A lysine stands near the start of a helix on our target, with a proline and two arginines directly behind it and a run of glutamates farther along. The target is a plasmid stabilization protein, or possibly one domain of it, from unclassified Elusimicrobiota, and the binder is an antibody Fv.

The target sequence: MYTLAYDRRVRKDLRLIPKPRRIEILEKAEKLAAEPRSFQVEKLIGIEGYRLRIGDYRVLFTIDDRGKLVTVYRVLHRREAYR

The starting Fv, numbered sequentially along each chain: VH: EVQLQESGPSLVKPSQTLSLTCSVTGDSITSNFWSWIRKFPGNKLEYMGYISDDGDTGYHPSLKSRISITRDTSKNQYYLQLNSVTTEDTATYYCARLSSGYWGQGTSVTVSS VL: DIVLTQSPATLSVTPGDSVSLSCRASQSVGNYLHWYQQKSHESPRLLIKYATTLASGIPSRFSGSGSGTDFTLSINSVETEDFGMYFCQQVNSDPNTFGGGTKLEIK

Co-folded model of the target and the binder:
Amino acid sequence: MYTLAYDRRVRKDLRLIPKPRRIEILEKAEKLAAEPRSFQVEKLIGIEGYRLRIGDYRVLFTIDDRGKLVTVYRVLHRREAYR
Amino acid sequence: EVQLQESGPSLVKPSQTLSLTCSVTGDSITSNFWSWIRKFPGNKLEYMGYISDDGDTGYHPSLKSRISITRDTSKNQYYLQLNSVTTEDTATYYCARLSSGYWGQGTSVTVSS
Amino acid sequence: DIVLTQSPATLSVTPGDSVSLSCRASQSVGNYLHWYQQKSHESPRLLIKYATTLASGIPSRFSGSGSGTDFTLSINSVETEDFGMYFCQQVNSDPNTFGGGTKLEIK
Repeated sequence: MYTLAYDRRVRKDLRLIPKPRRIEILEKAEKLAAEPRSFQVEKLIGIEGYRLRIGDYRVLFTIDDRGKLVTVYRVLHRREAYR
Repeated sequence: EVQLQESGPSLVKPSQTLSLTCSVTGDSITSNFWSWIRKFPGNKLEYMGYISDDGDTGYHPSLKSRISITRDTSKNQYYLQLNSVTTEDTATYYCARLSSGYWGQGTSVTVSS
Repeated sequence: DIVLTQSPATLSVTPGDSVSLSCRASQSVGNYLHWYQQKSHESPRLLIKYATTLASGIPSRFSGSGSGTDFTLSINSVETEDFGMYFCQQVNSDPNTFGGGTKLEIK
């Protein structure tokens, strides 16, 4: 069981997202604490971390296996996640 | 593993304030949105309001003048206050995290003189 | 407020029957519609979230379909434990609202 943490920037990211989608994103992110490398998770190429797709949004996170810590560092619309 | 438990009085007199506590275990109340819902006699459900992951609140418009939802993150609890109650506020009150299916057991509150 | 109209108000069936319960929204809610079961003296139990997604631990005989304004909860081969109240809830717009419910009872 990992600990889930959010980078401070994520608070701003989430405030821009409509309430029903924000709730859904928070739910799915919570599950990363139990299964940070589920089949729905993609390892990023060329940069550190992982991505979870939720509708038009991408949850970007890192996994620290030694510390048992998953850190979400951005939540971006798919148009912005490739920039 | 996530559990919610309501606590508070079962009987409140008209014009008084109803105060309820939801104690949450197995998850932090800063993780998502947390709600209060009530079920009236006759099986009608009403969504009363929420407190968000960052502490902002939203209330049903019909209750907005007399409802307050607050939290204490150090105790992992959130609260309902409903002012100026009448017999029409008699209901079973639930705390919940709705889209995850986590509900408390419910607490029956009767408003009567 | 978005009004959710559930029909029928009561549905009487024999165990083994397959049934469909309707929820109609007064305006589009996209897929932001949940279904709950509530038995006497129990808390509501989430069955279907976001119109079609089966909630954790819910038997596969339950399914949801629809989007926008018209939604259906289907129960394949009703079991005796399935009798009780069923509610839909829209979470698209504030205030979130519940339907009036459908009572599923033994014939």

All structures and binding effects here were computed, and none has been checked by experiment. Binder residues carry a VH or VL label, and unlabeled residues belong to the target.

In the starting model, that lysine, Lys19, lay against VH Phe33 and VH Tyr50 and paired with VL Asp94. Three aspartates in CDR-H2 met Arg15 and Arg22, while CDR-H3 reached Glu27 and Glu30. Each mutant was compared with the best design up to that point, which I'll call the parent sequence.

We began with VH Phe33Pro, VH Asp54Val and VL Asn96Phe, whose predicted effect was strongly negative. VH Phe33 had rested against Lys19, Arg22 and Ile23, and VH Asp54 had formed salt bridges with Arg15 and Arg22, while VL Asn96 only grazed Lys19. The mutant could not be placed reliably on the target, perhaps because it lost both a broad ring and a charge.

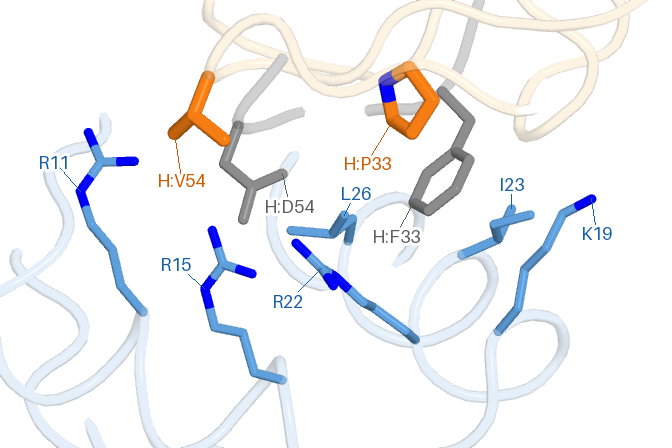
VH Phe33Pro and VH Asp54Val, overlaid on the parent's pose near Arg15, Lys19, Arg22 and Ile23, with old side chains gray, new ones orange and target residues blue. Throughout, dashed lines are the polar contacts of just the one model drawn; the description keeps to bonds found in a majority of the models.

VH Phe33Ser with VL Tyr50Arg was predicted to be highly deleterious. Serine is too small to cover what the VH ring had covered, and VL Tyr50 had leaned on Glu24 and hydrogen-bonded to Glu27. Arginine might seem suited to those acids, but no dependable complex emerged to show such a pairing.

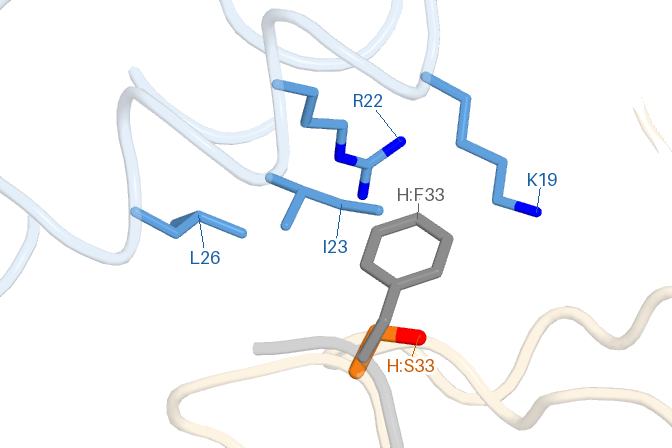
VH Phe33Ser, superimposed on the parent's pose beside Lys19, Arg22 and Ile23.

Next came VH Phe33Tyr, VH Asp56Asn and VL Tyr32Asn, together expected to reduce affinity sharply. The VH ring survived with an added hydroxyl, but the charge pairing VH Asp56 with Arg15 was gone, as was the VL ring on Pro20. With the binding mode uncertain, we could not separate these effects.

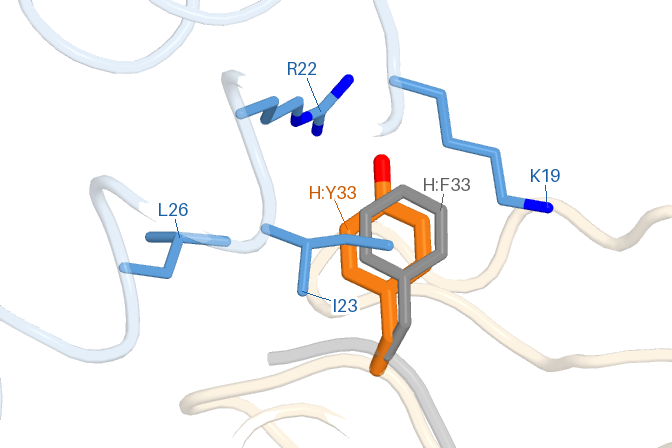
VH Phe33Tyr, laid onto the parent's pose near Lys19, Arg22 and Ile23.

For VH Asn32His, VH Asp53Asn and VL Asn92Gly, the predicted effect was very negative. Both VH residues had touched Leu26, and VH Asp53 had also paired with Arg22, whereas VL Asn92 merely brushed Pro20. Asparagine keeps aspartate's shape without its charge, which may help explain why no convincing pose was found.

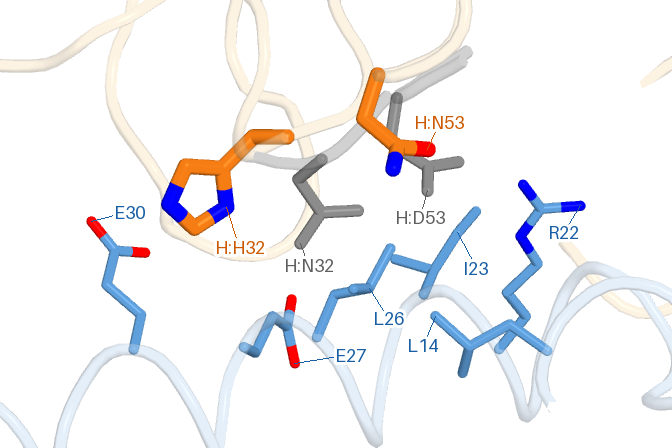
VH Asn32His and VH Asp53Asn, overlaid on the parent's pose near Arg22 and Leu26.

Combining VH Tyr50Phe, VH Asp53Asn and VH Arg97Asn was expected to reduce affinity greatly. VH position 50 kept a ring to lay against Lys19, but the other substitutions removed the charges that had met Arg22 and Glu30. The model gave no trustworthy arrangement, plausibly for want of those two salt bridges.

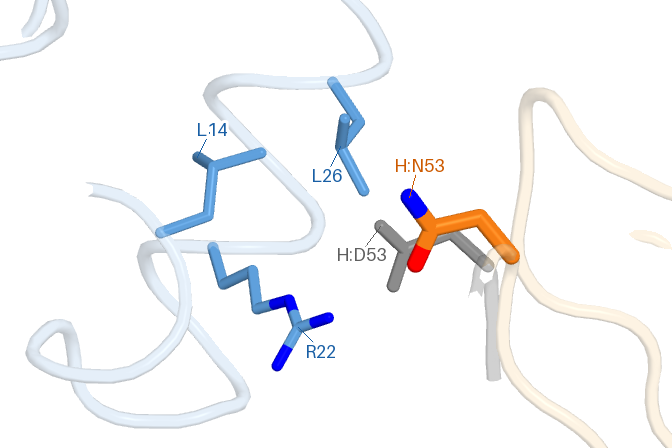
VH Asp53Asn, set on the parent's pose beside Leu14, Arg22 and Leu26.

VH Phe33Pro, VH Tyr50Gln and VL Lys49Arg were predicted to be severely deleterious, and the mutant's placement was unresolved. Two rings that had lain against Lys19 disappeared at once, and a lysine's long hydrocarbon stem generally suits such neighbors. The VL framework substitution, meanwhile, preserved a positive charge where one had sat near Lys31.

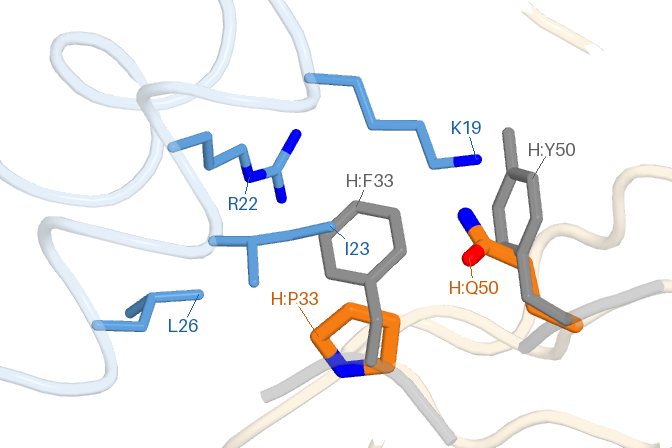
VH Phe33Pro and VH Tyr50Gln, superimposed on the parent's pose around Lys19, Arg22 and Ile23.

The predicted effect of VL Tyr32Arg with VL Asp94Gly was strongly negative. The tyrosine had covered Pro20 and the aspartate had paired with Lys19. No reliable pose remained, and I would suspect the shift toward positive charge opposite an already basic patch.

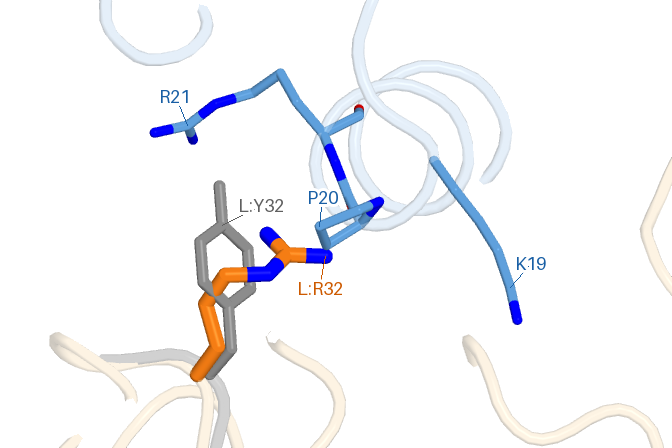
VL Tyr32Arg, laid onto the parent's pose by Lys19, Pro20 and Arg21.

VH Phe33Ile with VH Asp53Leu was expected to reduce affinity drastically. Both new side chains were hydrophobic, which might suit Ile23 and Leu26, but neither offered the flat ring or the negative charge that had met Arg22. The modeled complex was too uncertain to read new contacts from.

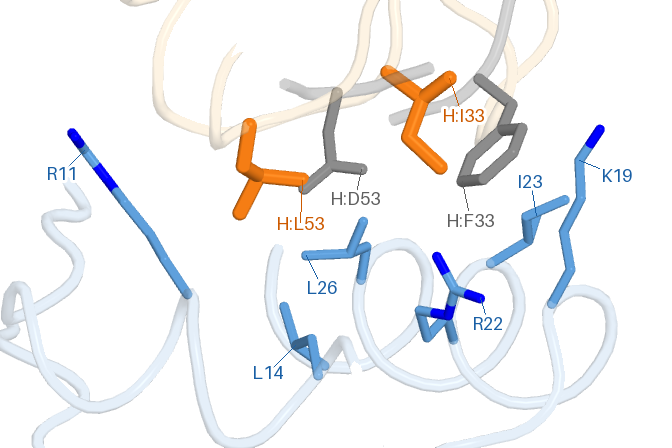
VH Phe33Ile and VH Asp53Leu, shown with Lys19, Arg22, Ile23 and Leu26.

The mutant carrying VH Asp27His, VH Asp56Trp and VL Tyr32Asp was predicted to be highly deleterious and had no credible pose. Removing VH Asp27 should have eased a repulsion with Glu30. Any such relief was presumably outweighed by losing the salt bridge to Arg15, the ring on Pro20, or both.

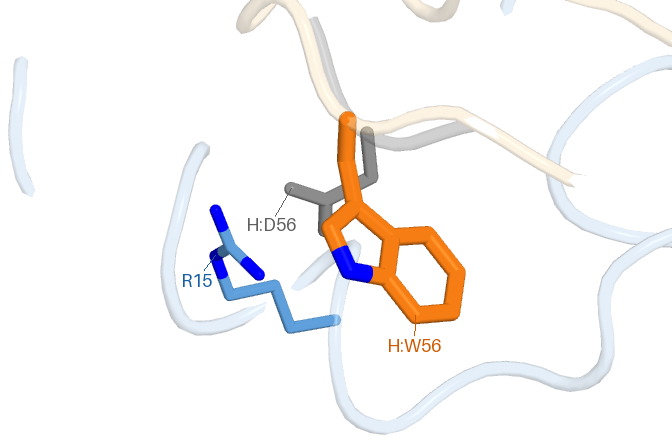
VH Asp56Trp, overlaid on the parent's pose next to Arg15.

For VH Asn32Gln, VH Leu98Ile and VL Gly30Ser, the predicted effect was positive. VH Asn32 had contacted Leu26, and the longer glutamine kept that contact while also packing against Ile23 and hydrogen-bonding to its backbone. VH Ile98 reached Ile23 too, which the leucine had not steadily done. VL Ser30, like the glycine, stayed clear of the target, and VL Lys49 gained a salt bridge to Glu27. Fuller coverage of Ile23 may have contributed, and this mutant became the parent sequence.

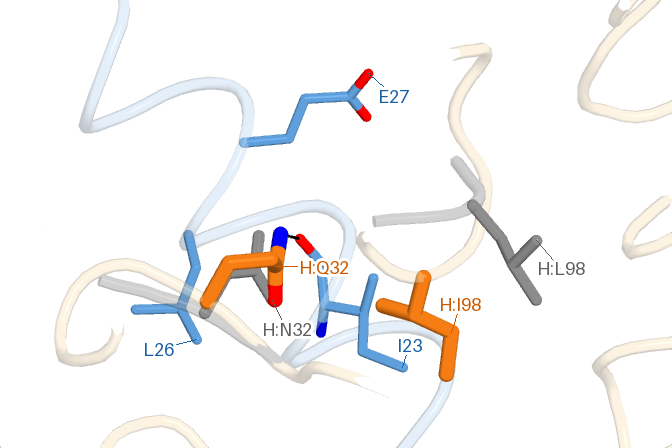
VH Asn32Gln and VH Leu98Ile, shown with Ile23, Leu26 and Glu27.

VH Ser31Leu, VL Tyr32Phe and VL Val91Leu were predicted to be roughly neutral. VH position 31 went from skimming Leu26 and Glu30 to packing on Tyr6, while VH Gln32 left Ile23 and hydrogen-bonded to the Leu26 backbone. VL Phe32 still covered Pro20, suggesting that the hydroxyl was dispensable, and VL position 91 still only grazed that proline. The parent stayed.

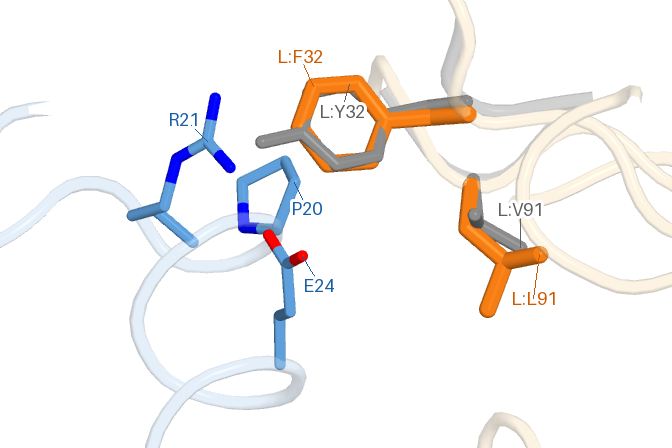
VL Tyr32Phe and VL Val91Leu, near Pro20, Arg21 and Glu24.

VH Gln32Asn with VH Ile98Asp was expected to leave affinity about unchanged. The asparagine now made the same contacts as the glutamine, so extra length was apparently not essential. VH Asp98 still touched Ile23 and added a salt bridge to Lys19, and hydrogen bonds appeared from VH Tyr47 to Lys19 and from VL Tyr32 to Arg21. The cost of stripping water from these polar groups may have offset the gains, and the mutant was not kept.

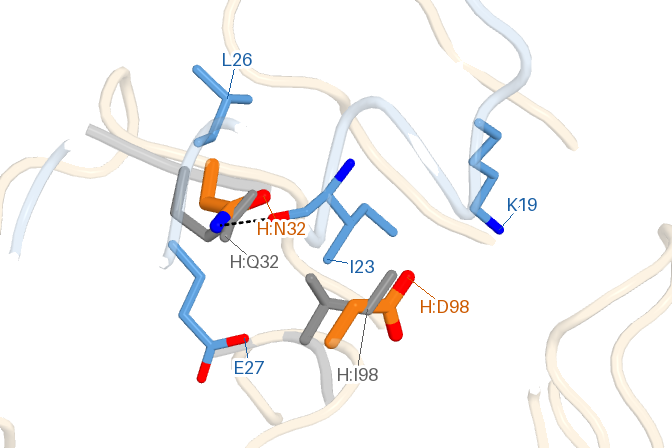
VH Gln32Asn and VH Ile98Asp, beside Lys19, Ile23 and Leu26.

VL Asn31Lys with VL Val91Thr was expected to enhance affinity. The asparagine had made no lasting contact, whereas the lysine formed a salt bridge with Glu24, despite approaching the like charge of Arg21. The threonine brushed Pro20 as the valine had. The new ion pair seemed the likelier cause, though it was not tested alone, and both substitutions entered the parent sequence.

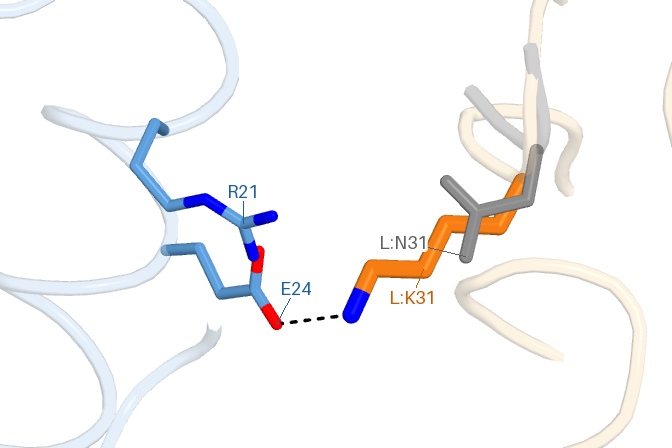
VL Asn31Lys, shown with Arg21 and Glu24.

VH Trp34Tyr, VL Tyr32Trp and VL Asn96Tyr were predicted to be beneficial. VL Tyr32 had packed on Pro20 and, in this parent, hydrogen-bonded to Glu24. Tryptophan gave up that bond but spread across Pro20, Arg21 and Glu24, a plausible advantage of its larger ring system. VL Tyr96 lightly touched Ile23 as well as Lys19, and neither residue at VH position 34 engaged the target. Elsewhere, VH Tyr50 gained a hydrogen bond to Lys19 and VH Phe33 lost a contact with Leu26. All three substitutions were carried forward.

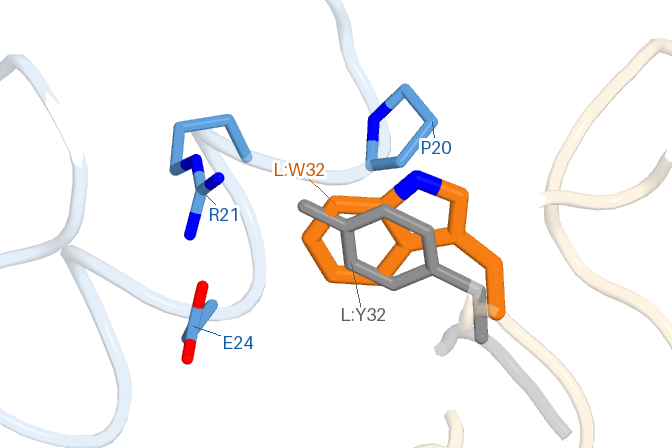
VL Tyr32Trp, shown with Pro20, Arg21 and Glu24.

The predicted effect of VH Asp54Met, VL Trp32Tyr and VL Tyr50Pro was negative. Methionine lay against Arg11, Leu14 and Arg15, but the salt bridges to Arg15 and Arg22 were gone. VL Tyr32 covered only Pro20, and VL Pro50 lost the tyrosine's hold on Glu24 and Glu27. VL Lys49 no longer sat close to Lys31, but that relief and the new packing apparently fell short of the losses, so the parent was retained.

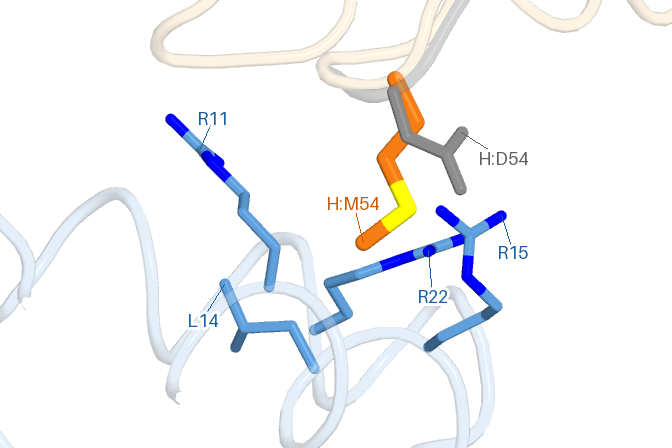
VH Asp54Met, among Arg11, Leu14, Arg15 and Arg22.

VH Phe33Gln, VH Asp53Tyr and VL Lys49Gly were expected to reduce affinity steeply. They removed the ring on Lys19, Arg22 and Ile23, an acid paired with Arg22, and the lysine paired with Glu27. Ending the repulsion with Lys31 did not appear to compensate, and the mutant had no well-defined pose.

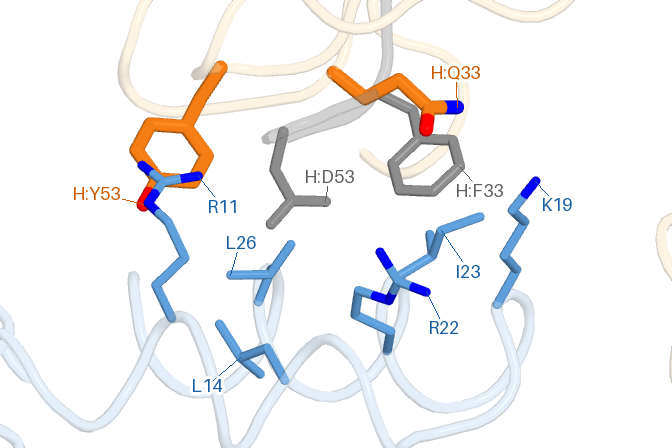
VH Asp53Tyr and VH Phe33Gln, overlaid on the parent's pose near Lys19, Arg22, Ile23 and Leu26.

The best design overall therefore carried VH Asn32Gln, Trp34Tyr and Leu98Ile, together with VL Gly30Ser, Asn31Lys, Tyr32Trp, Val91Thr and Asn96Tyr. Its predicted binding was far better than that of the starting Fv, and its interface was modeled with confidence.

Its sequence: VH: EVQLQESGPSLVKPSQTLSLTCSVTGDSITSQFYSWIRKFPGNKLEYMGYISDDGDTGYHPSLKSRISITRDTSKNQYYLQLNSVTTEDTATYYCARISSGYWGQGTSVTVSS VL: DIVLTQSPATLSVTPGDSVSLSCRASQSVSKWLHWYQQKSHESPRLLIKYATTLASGIPSRFSGSGSGTDFTLSINSVETEDFGMYFCQQTNSDPYTFGGGTKLEIK

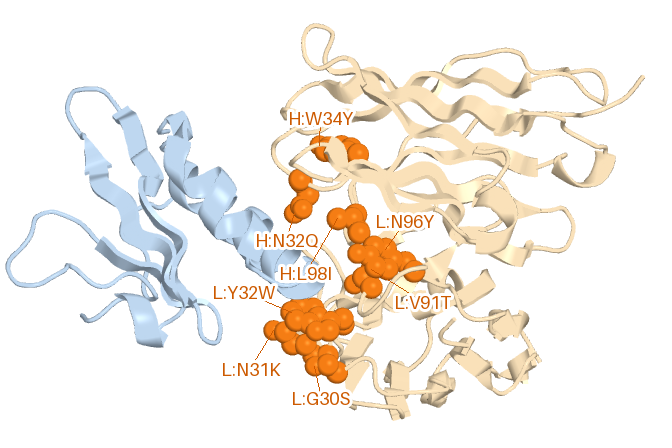
The whole final complex, with the target pale blue, the binder pale orange and side chains that differ from the start as orange spheres.

So what did this target want? Since substitutions always came in groups, each preference is an inference. The predictions favored aromatic cover near the start of the helix: VH Phe33 on Lys19, Arg22 and Ile23, VH Tyr50 on Lys19, and a ring at VL position 32 on Pro20, preferably tryptophan. VL Tyr50 lay farther along, on Glu24 and Glu27. They also favored contact with Ile23 and Leu26 from an amide at VH position 32, supported at Ile23 by VH position 98, where isoleucine and aspartate were both accommodated.

Around that core, they favored complementary charges. VH Asp53, VH Asp54 and VL Asp94 met the basic patch of Arg15, Lys19 and Arg22, while VL Lys31, VL Lys49 and VH Arg97 met Glu24, Glu27 and Glu30, respectively. The changes to avoid were trading those charges for neutral side chains, putting small polar or charged residues at VL position 32, and above all replacing VH Phe33 or VH Asp53, since every mutant that altered either was predicted to bind far worse.